A leucine that follows a proline and a threonine on a surface loop marks this binding site, with helices and an acidic N-terminus nearby. The target is a polymerase beta nucleotidyltransferase domain-containing protein from Candidatus Taylorbacteria, possibly just one domain of it, and the binder is an antibody Fv.

Target sequence: MEIEEVKKEVVKILKDELPRGYAAFFFGSRVTGTASERADLDVGIEQDNGKVIPFEIMSKIKGGIESLPTLFTIDVVDFSTLSDDFKKVAKQTIETIICV

Starting design: VH: DVQLQESGPSLVKPSQTLSLTCSVTGDSVTSRGWSWIRKFPGNRLEYMGYVYYRDRTYYNPSLKSRISITRDTSKNQYYLDLNSVTTEDTATYYCANAAARYWGQGTLVTVSA VL: DIVLTQSPATLSVTPGNSVSLSCRASQSVGSSLHWYQQKSHESPRLLIKAISTRMSGIPSRFSGSGSGTDFTLSINSVETEDFGMYFCQQQKNFLHTFGGGTKLEIK

Computed backbone of the complex, before any changes:
């Protein structure tokens, strides 16, 4: 499964599992244009209330992504758990999937 | 530490349904996608299909009318059903995750009258 | 279907020598080309993913290269434990396909 098809399947999973009040986006080297074709795909998720994402929701998303027939590494990150400095840098360039 | 183990008959008659079970340990059958892959005499490998997110399936078009892959979360197992077998379905059958990173030991199934 | 043609079908080598195994695709597979090893009475083992990324625990004497439709698995200084079958696999689309394999055997 090529990276663009992987991204489409990830988008479907996120839209199926995330309730209202969540934002999701791609970030990292594949968005900033510094990535090789083999780079990880980084997915960020956050609630509009800033709270940690419930375990049940994250588990379903990670399980769905892990079920994809691909050897690409896909990292799912709850942005509420990251430092403010990291969030500022990472959010300078994102590809939005779901708006709040 | 995912472990996969195939089980089922080693001999099946032509026109019957070949039914195999893969037992998954070390992980939940719902936390990954799962596939069946077979190796024919002569070392040719064939990806048969997989079950993944929300029980969606993909089947090799050459098998589409004959194949079914399902899973049972209560038993932590997934299954292959291959209908209307012929001697050309004689192979070693492997369970594997959908990306083919983790493999079972394989089980030889002979289709013979 | 994307057809993968592996050559040679059999490669005889004296331990200590180096070898290259070829995999050619009928159409471009991008970086979705992977290499597996299968020794006698064992299951296939993923050696290299995405053309050139060695899996954890795979010795550095294994390397992959290539692009587009032409790919190579190289083994520097073959060891006796390396004998067996080698398969390339593509995962570009939903239908994953394998090459016909190269048998690496002792000369």
């Amino acid at each position: 499964m090529e990276i663009e098809e992987v991204k489409k399947e990830v988008v479907k999973i996120l839209k199926d599992e995330l309730p209202r009040g969540y934002a999701a986006f791609f970030f990292g080297s594949r968005v900033t244009g510094t990535a090789s074709e083999r780079a990880d795909l980084d997915v960020g998720i956050e609630q509009d209330n800033g709270k940690v994402i419930p375990f049940e929701i994250m588990s379903k998303i990670k399980g769905g992504i892990e079920s994809l027939p691909t050897l690409f590494t896909i990292d799912v990150v709850d942005f509420s758990t990251l430092s403010d400095d990291f969030k500022k840098v990472a959010k300078q360039t994102i590809e939005t999937i779901i708006c709040v | 530490d995912v472990q996969l183990q195939e089980s089922g008959p080693s001999l099946v008659k032509p026109s019957q349904t070949l039914s195999l079970t893969c037992s998954v340990t070390g992980d939940s059958v719902t936390s990954r996608g799962w596939s069946w892959i077979r190796k024919f005499p002569g070392n040719r490998l064939e990806y048969m299909g997989y079950v993944y997110y929300r029980d969606r399936t993909y089947y090799n078009p050459s098998l589409k009318s004959r194949i079914s892959i399902t899973r049972d979360t209560s038993k932590n197992q997934y299954y292959l059903d291959l209908n209307s077998v012929t001697t050309e379905d004689t192979a070693t059958y492997y369970c594997a995750n959908a990306a083919a990173r983790y493999w079972g030991q394989g089980t030889l199934v002979t289709v013979s009258a | 279907d994307i057809v993968l043609t592996q050559s040679p079908a059999t490669l005889s080598v004296t331990p200590g020598n180096s070898v290259s195994l070829s995999c050619r695709a009928s159409q471009s597979v991008g970086s979705s080309l992977h290499w597996y090893q299968q020794k006698s009475h064992e299951s296939p083992r993923l050696l290299i993913k995405a053309i050139s990324t060695r899996m954890s625990g795979i010795p550095s004497r294994f390397s992959g290269s290539g692009s587009g439709t032409d790919f190579t698995l190289s083994i520097n200084s073959v060891e006796t434990e390396d004998f067996g079958m080698y398969f390339c696999q593509q995962q570009k689309n939903f239908l994953h396909t394998f090459g016909g394999g190269t048998k690496l055997e002792i000369k």

Every structure here is predicted, and every verdict on binding is computed from those structures, not measured. Each trial alters the template, meaning the best design so far. Numbering runs sequentially along each chain, not by an antibody scheme. Binder residues are labelled heavy-chain or light-chain, and all others are the target's.

## Trial 1

Any binding penalty from heavy-chain G33E with light-chain G30T? The first glycine grazes Glu66 and Ser67, the second Glu2. Yes, a large predicted penalty, with no reliable pose. Either site may lack room, and the new glutamate may repel Glu66.

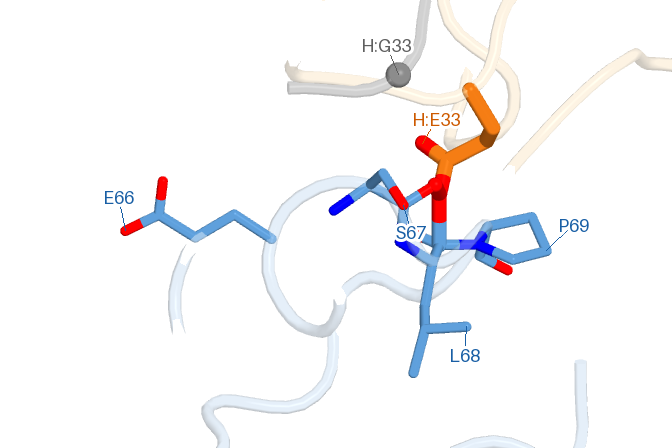
Heavy-chain G33E beside Glu66 to Pro69, with the old side chain gray, the new one orange and target residues blue. Dashes in these pictures mark polar contacts in a single prediction; the description keeps to bonds found in a majority of the models.

## Trial 2

Would the binder bind better or worse after heavy-chain R101H and light-chain F94H? The arginine brushes Leu71, and the phenylalanine rests on Met1. Neither: predicted binding is similar. Both histidines make only glancing contact, while heavy-chain Ala99 gains Pro69, perhaps offsetting the lost packing.

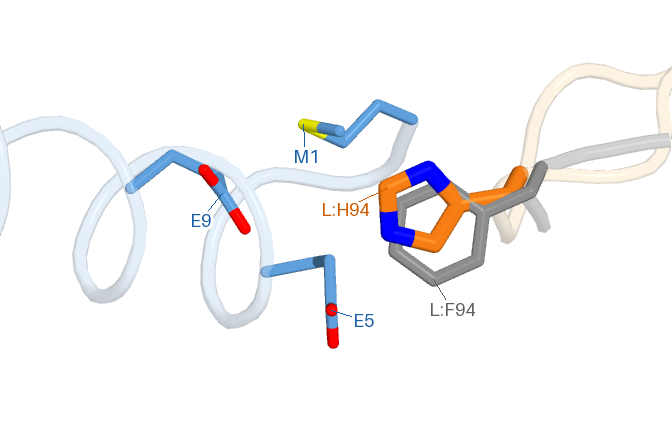
Light-chain F94H near Met1, Glu5 and Glu9.

## Trial 3

Do heavy-chain A98S and light-chain H34P affect binding? The alanine lies against Pro69, the histidine against Leu71. They seem to: predicted binding improves, and both join the template. Both contacts persist, and the serine adds a hydrogen bond to the Ser67 backbone. A small hydroxyl plausibly suits exposed backbone, and nonpolar proline suits Leu71, but their contributions cannot be separated.

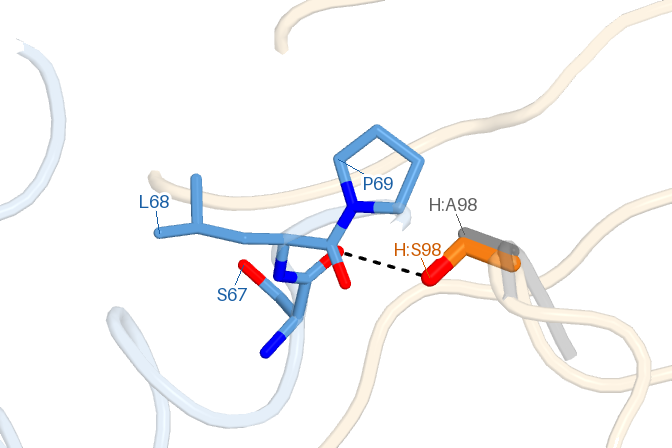
Heavy-chain A98S with Ser67, Leu68 and Pro69.

## Trial 4

Do heavy-chain Y58H and light-chain S31K help or harm? The tyrosine has no lasting contact, and the serine touches Glu37. They help, by prediction, and both are kept. The histidine remains unengaged, while the lysine and neighbouring light-chain Ser32 gain backbone hydrogen bonds to Glu2. These may outweigh the bond that light-chain Lys49 loses to Thr73.

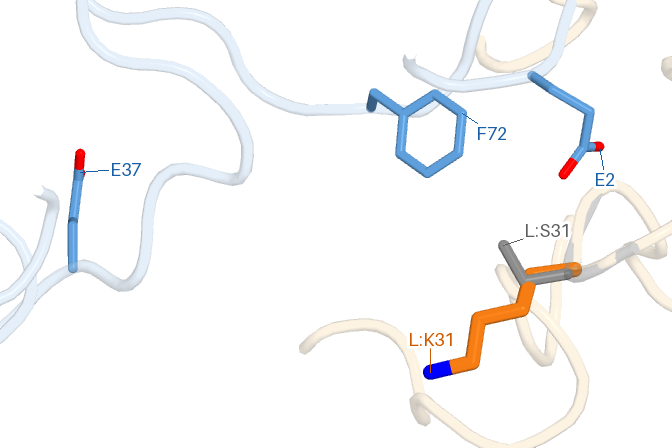
Light-chain S31K with Glu2, Glu37 and Phe72.

## Trial 5

Any binding penalty from heavy-chain Y50D and S98E? Both old residues touch Pro69, and the serine bonds to the Ser67 backbone. Yes, a severe predicted one, leaving no trustworthy pose. Burying carboxylates against proline and backbone carbonyls is probably costly.

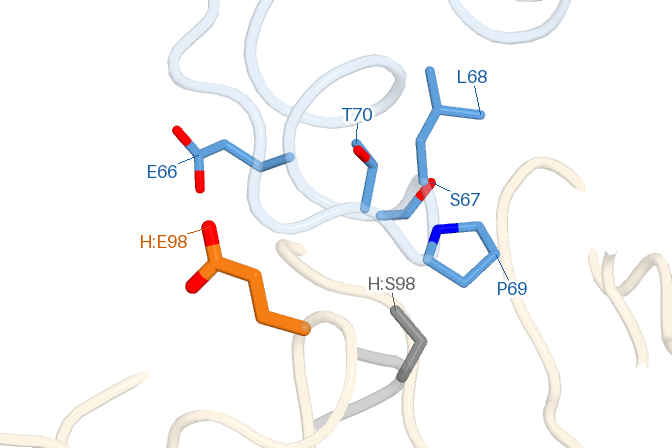
Heavy-chain S98E beside Glu66 to Thr70.

## Trial 6

Would binding be better or worse after heavy-chain G33S and S98A? The glycine skims Glu66 and Ser67, and the serine engages Ser67 and Pro69. Much worse, the model suggests, and no dependable pose emerges. The starting design accommodates this alanine, so suspicion falls on crowding at heavy-chain position 33, though losing the hydroxyl may contribute.

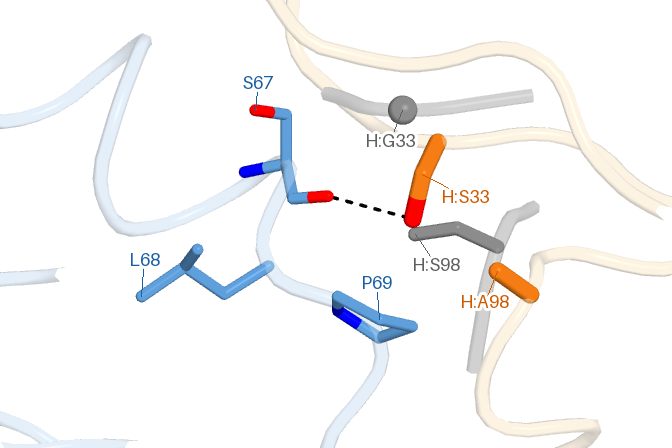
Heavy-chain S98A and G33S near Ser67, Leu68 and Pro69.

## Trial 7

Do heavy-chain Y50V and light-chain N93G affect binding? The tyrosine leans on Pro69, and the asparagine hardly reaches Met1. They appear to: computed binding improves, and both carry forward. The valine loses contact, but the glycine backbone bonds to Glu5 and the Met1 backbone. Light-chain Phe94 gains Glu9, and light-chain His96 bonds to the Pro69 backbone. Glycine's flexibility may let this loop settle closer.

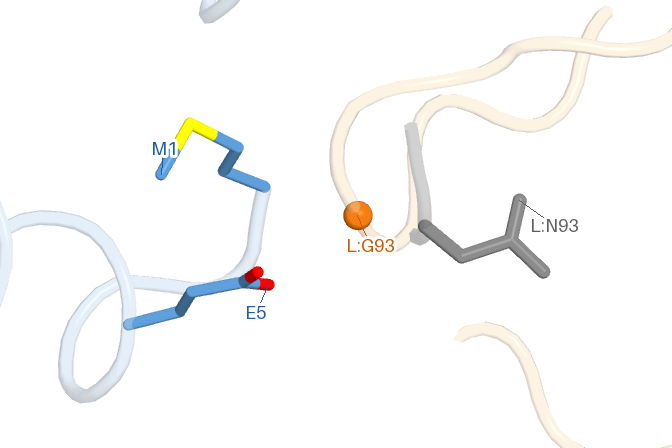
Light-chain N93G with Met1 and Glu5.

## Trial 8

Do heavy-chain Y52L and light-chain S32G help or harm? The tyrosine covers Ser67 and Leu68, and the serine hydrogen-bonds to Met1 and Glu2. Neither, really, in the prediction, so the template stays. The leucine keeps only Ser67, the glycine keeps only its backbone bond to Glu2, and heavy-chain Tyr53 loses contacts with Asp16 and Glu17. Why these losses cost so little is unclear.

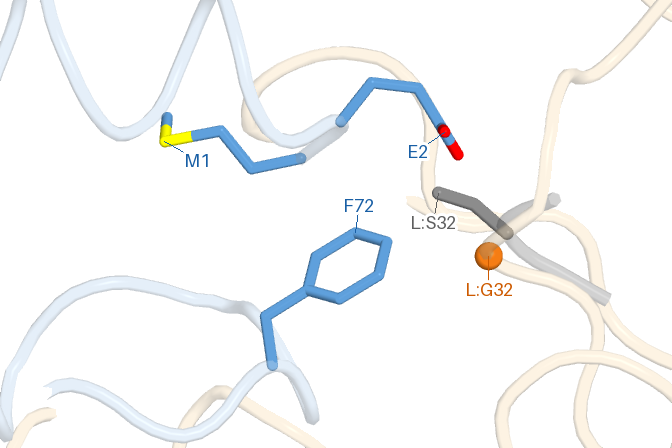
Light-chain S32G near Met1, Glu2 and Phe72.

## Trial 9

Any binding penalty from heavy-chain Y52W with light-chain H96Y? The tyrosine sits on Ser67 and Leu68, while the histidine touches Pro69 and bonds to its backbone. Yes, a steep predicted penalty. The new rings keep these contacts, but heavy-chain Ala99 loses Pro69. Extra bulk may disturb the fit, though the contacts hardly explain such a drop.

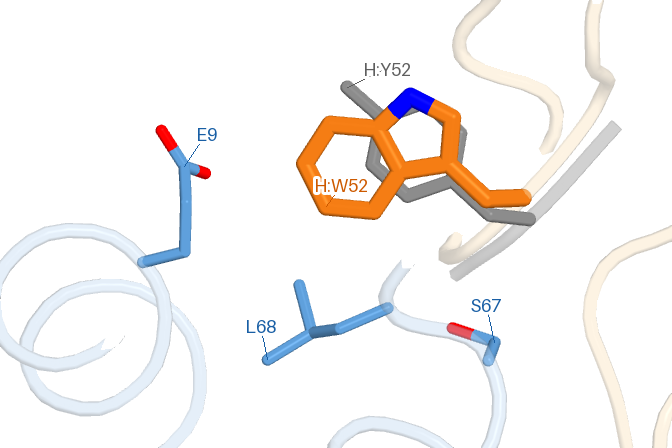
Heavy-chain Y52W with Glu9, Ser67 and Leu68.

## Trial 10

Would the binder fare better or worse with heavy-chain H58R and light-chain G93N? The histidine has no steady partner, and the glycine bonds to Met1 and Glu5. Worse, by prediction. The arginine forms a salt bridge with Glu5, but the asparagine loses both bonds, and light-chain Lys31 and Ser32 lose their backbone bonds to Glu2. One ion pair apparently cannot replace that network.

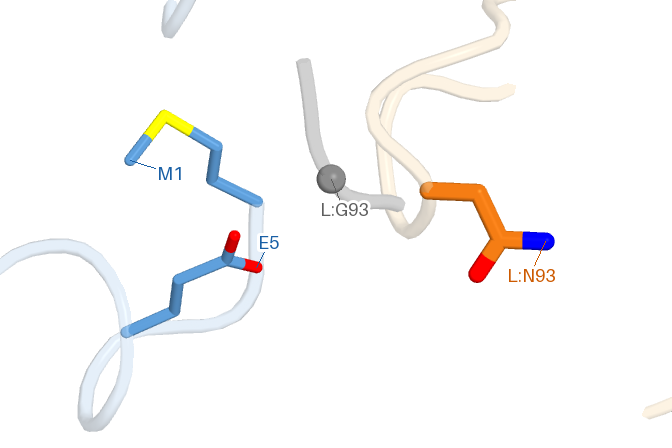
Light-chain G93N with Met1 and Glu5.

## Trial 11

Do heavy-chain R54G and light-chain H96I affect binding? The arginine forms salt bridges with Asp16 and Glu17, and the histidine holds Pro69. They do not appear to in the model, and the template stands. Neither replacement keeps steady contact, and light-chain Ser32 trades hydrogen bonds for packing on Phe72. The salt bridges may be worth little, perhaps because water competes for the charges.

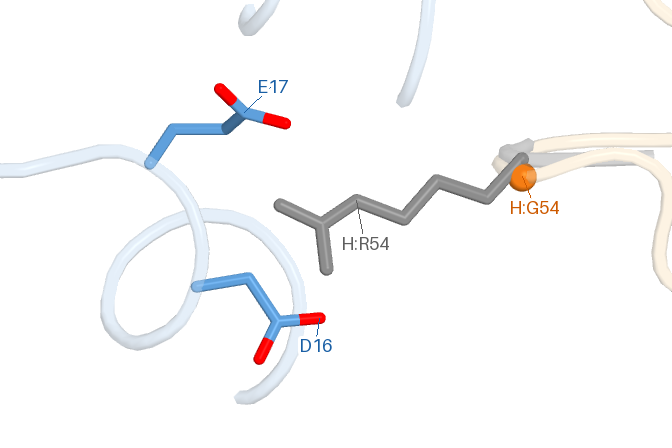
Heavy-chain R54G near Asp16 and Glu17.

## Trial 12

Do heavy-chain S98T and light-chain G93F help or harm? The serine touches Pro69 and bonds to the Ser67 and Leu68 backbone, while the glycine bonds to Met1 and Glu5. They harm predicted binding greatly, and the pose becomes uncertain. Both add bulk where backbone approaches closely, so either could be responsible.

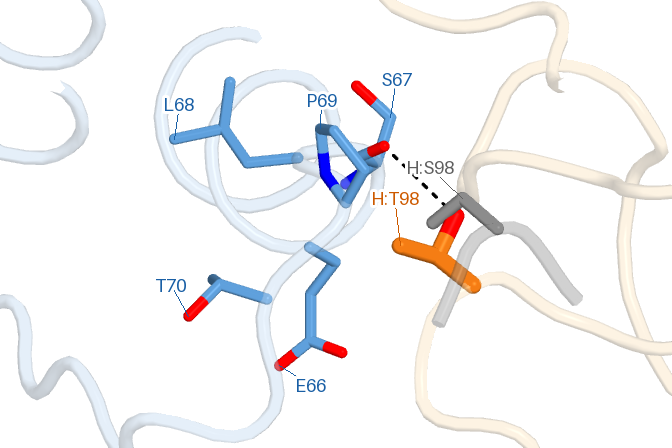
Heavy-chain S98T beside Glu66 to Thr70.

## Trial 13

Any binding penalty from heavy-chain R56K and S98L? The arginine pairs with Asp16, and the serine nestles against Ser67, Leu68 and Pro69. Yes, a large computed penalty, without a credible pose. Lysine preserves the charge, so the bulky leucine, lacking a hydroxyl, is the likelier cause.

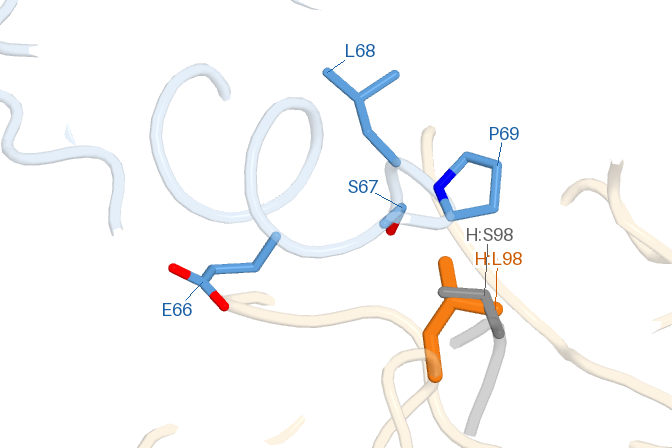
Heavy-chain S98L beside Glu66 to Pro69.

## Trial 14

Would binding be better or worse after light-chain K92N and F94W? The lysine grazes Met1, and the phenylalanine spans Met1, Glu9 and Pro69. Neither: it is expected to be similar, and neither is kept. The asparagine stays peripheral and the tryptophan covers the same residues, suggesting room for a larger ring.

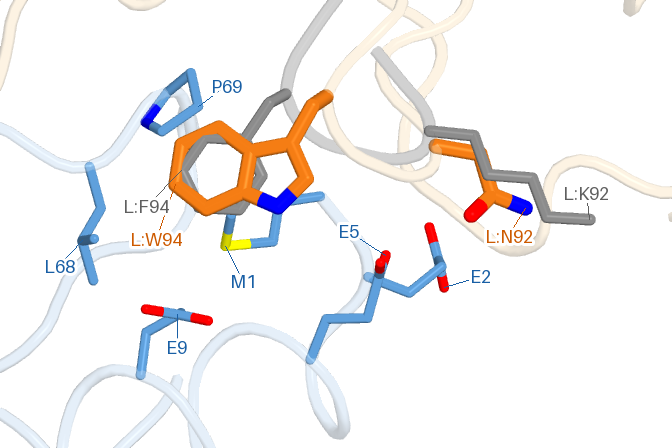
Light-chain F94W and K92N with Met1, Glu2, Glu5, Glu9 and Pro69.

## Trial 15

Do light-chain G30F and P34R affect binding? The glycine brushes Glu2, and the proline meets Leu71. They seem to: predicted binding weakens sharply. The phenylalanine presses on Glu2 and the arginine on Leu71, while light-chain Lys31 loses its Glu2 bond and heavy-chain Ala99 loses Pro69. A long, charged side chain probably fits poorly beside leucine, though the new ring may also interfere.

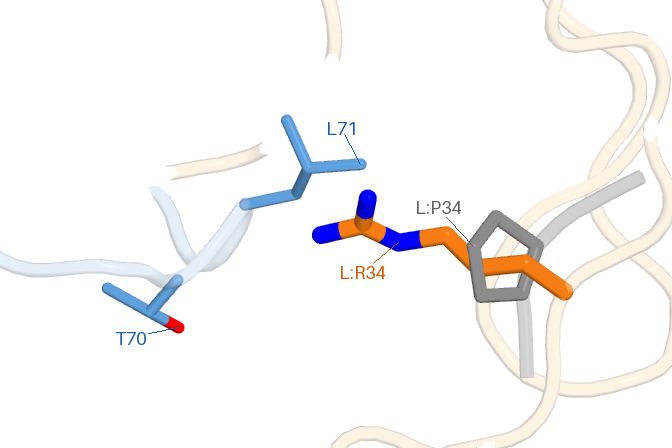
Light-chain P34R with Thr70 and Leu71.

## Trial 16

Do light-chain G30S and G93W help or harm? The first glycine scarcely reaches Glu2, and the second bonds to Met1 and Glu5. They harm modelled binding. The serine gains a hydrogen bond to Glu2, and the tryptophan holds Glu5 but loses Met1. Light-chain Asn93 also lacks the Met1 bond, suggesting that it needs glycine.

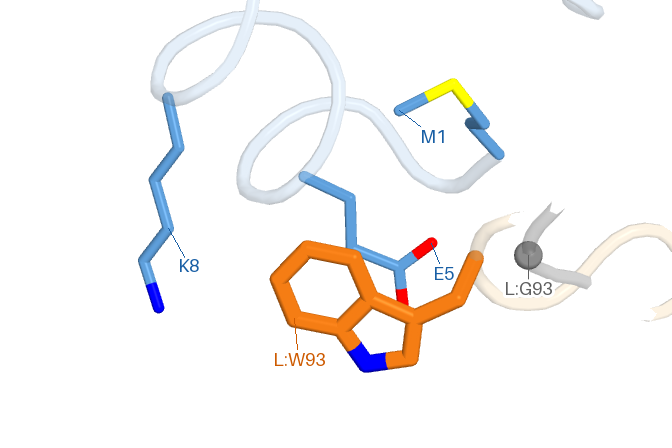
Light-chain G93W near Met1, Glu5 and Lys8.

## Trial 17

Any binding penalty from heavy-chain A99W with light-chain Q91I? The alanine lies along Pro69, Thr70 and Leu71, while the glutamine touches Leu71 and bonds backbone-to-backbone with Met1. Yes, a major predicted one. These contacts survive, but light-chain Leu46 loses Leu71 and light-chain Lys49 loses its bond to that residue's backbone. Added bulk may push the leucine from its seat.

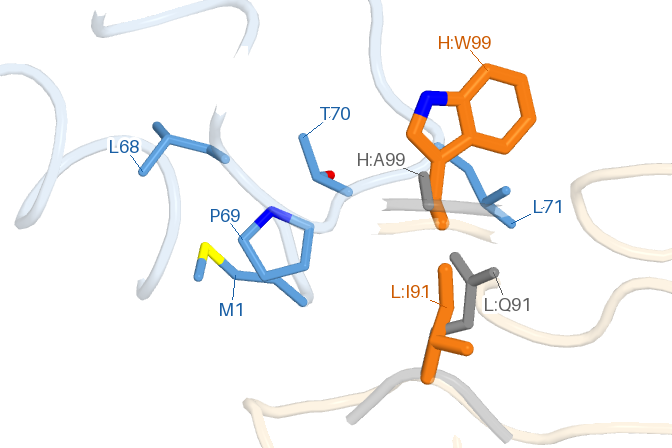
Light-chain Q91I and heavy-chain A99W with Met1 and Leu68 to Leu71.

## What the target wants

The best design comes from trial 7, combining heavy-chain Y50V, Y58H and A98S with light-chain S31K, H34P and N93G. It is predicted to bind far better than the start, with a confidently modelled interface.

Final design: VH: DVQLQESGPSLVKPSQTLSLTCSVTGDSVTSRGWSWIRKFPGNRLEYMGVVYYRDRTHYNPSLKSRISITRDTSKNQYYLDLNSVTTEDTATYYCANSAARYWGQGTLVTVSA VL: DIVLTQSPATLSVTPGNSVSLSCRASQSVGKSLPWYQQKSHESPRLLIKAISTRMSGIPSRFSGSGSGTDFTLSINSVETEDFGMYFCQQQKGFLHTFGGGTKLEIK

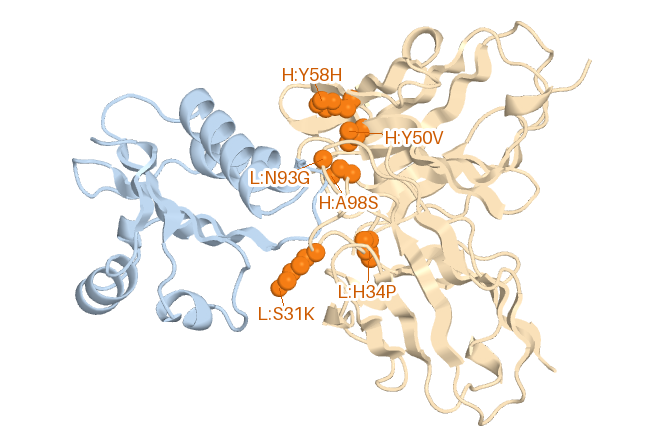
The final complex, with the target pale blue, the binder pale orange and side chains that differ from the start as orange spheres.

The predictions favor a close fit around Ser67 to Leu71, using small heavy-chain residues: Gly33, Ser98 with its bonds to the target backbone, and Ala99. Leu71 sits against light-chain Pro34, Leu46, Lys49 and Gln91, where nonpolar packing seems suitable.

At Met1, Glu2 and Glu5, they favor backbone hydrogen bonds from light-chain positions 31, 32, 91 and 93, with glycine at 93. A large aromatic fits light-chain position 94. Heavy-chain Tyr53 and nearby arginines meet Asp16 and Glu17, although heavy-chain Arg54 looks dispensable and Tyr53 is never varied.

Because substitutions come in pairs, individual preferences remain inferences. Taken together, the predictions argue against bulk or buried charge around Pro69 and Leu71, and against trading backbone hydrogen bonds for an extra salt bridge.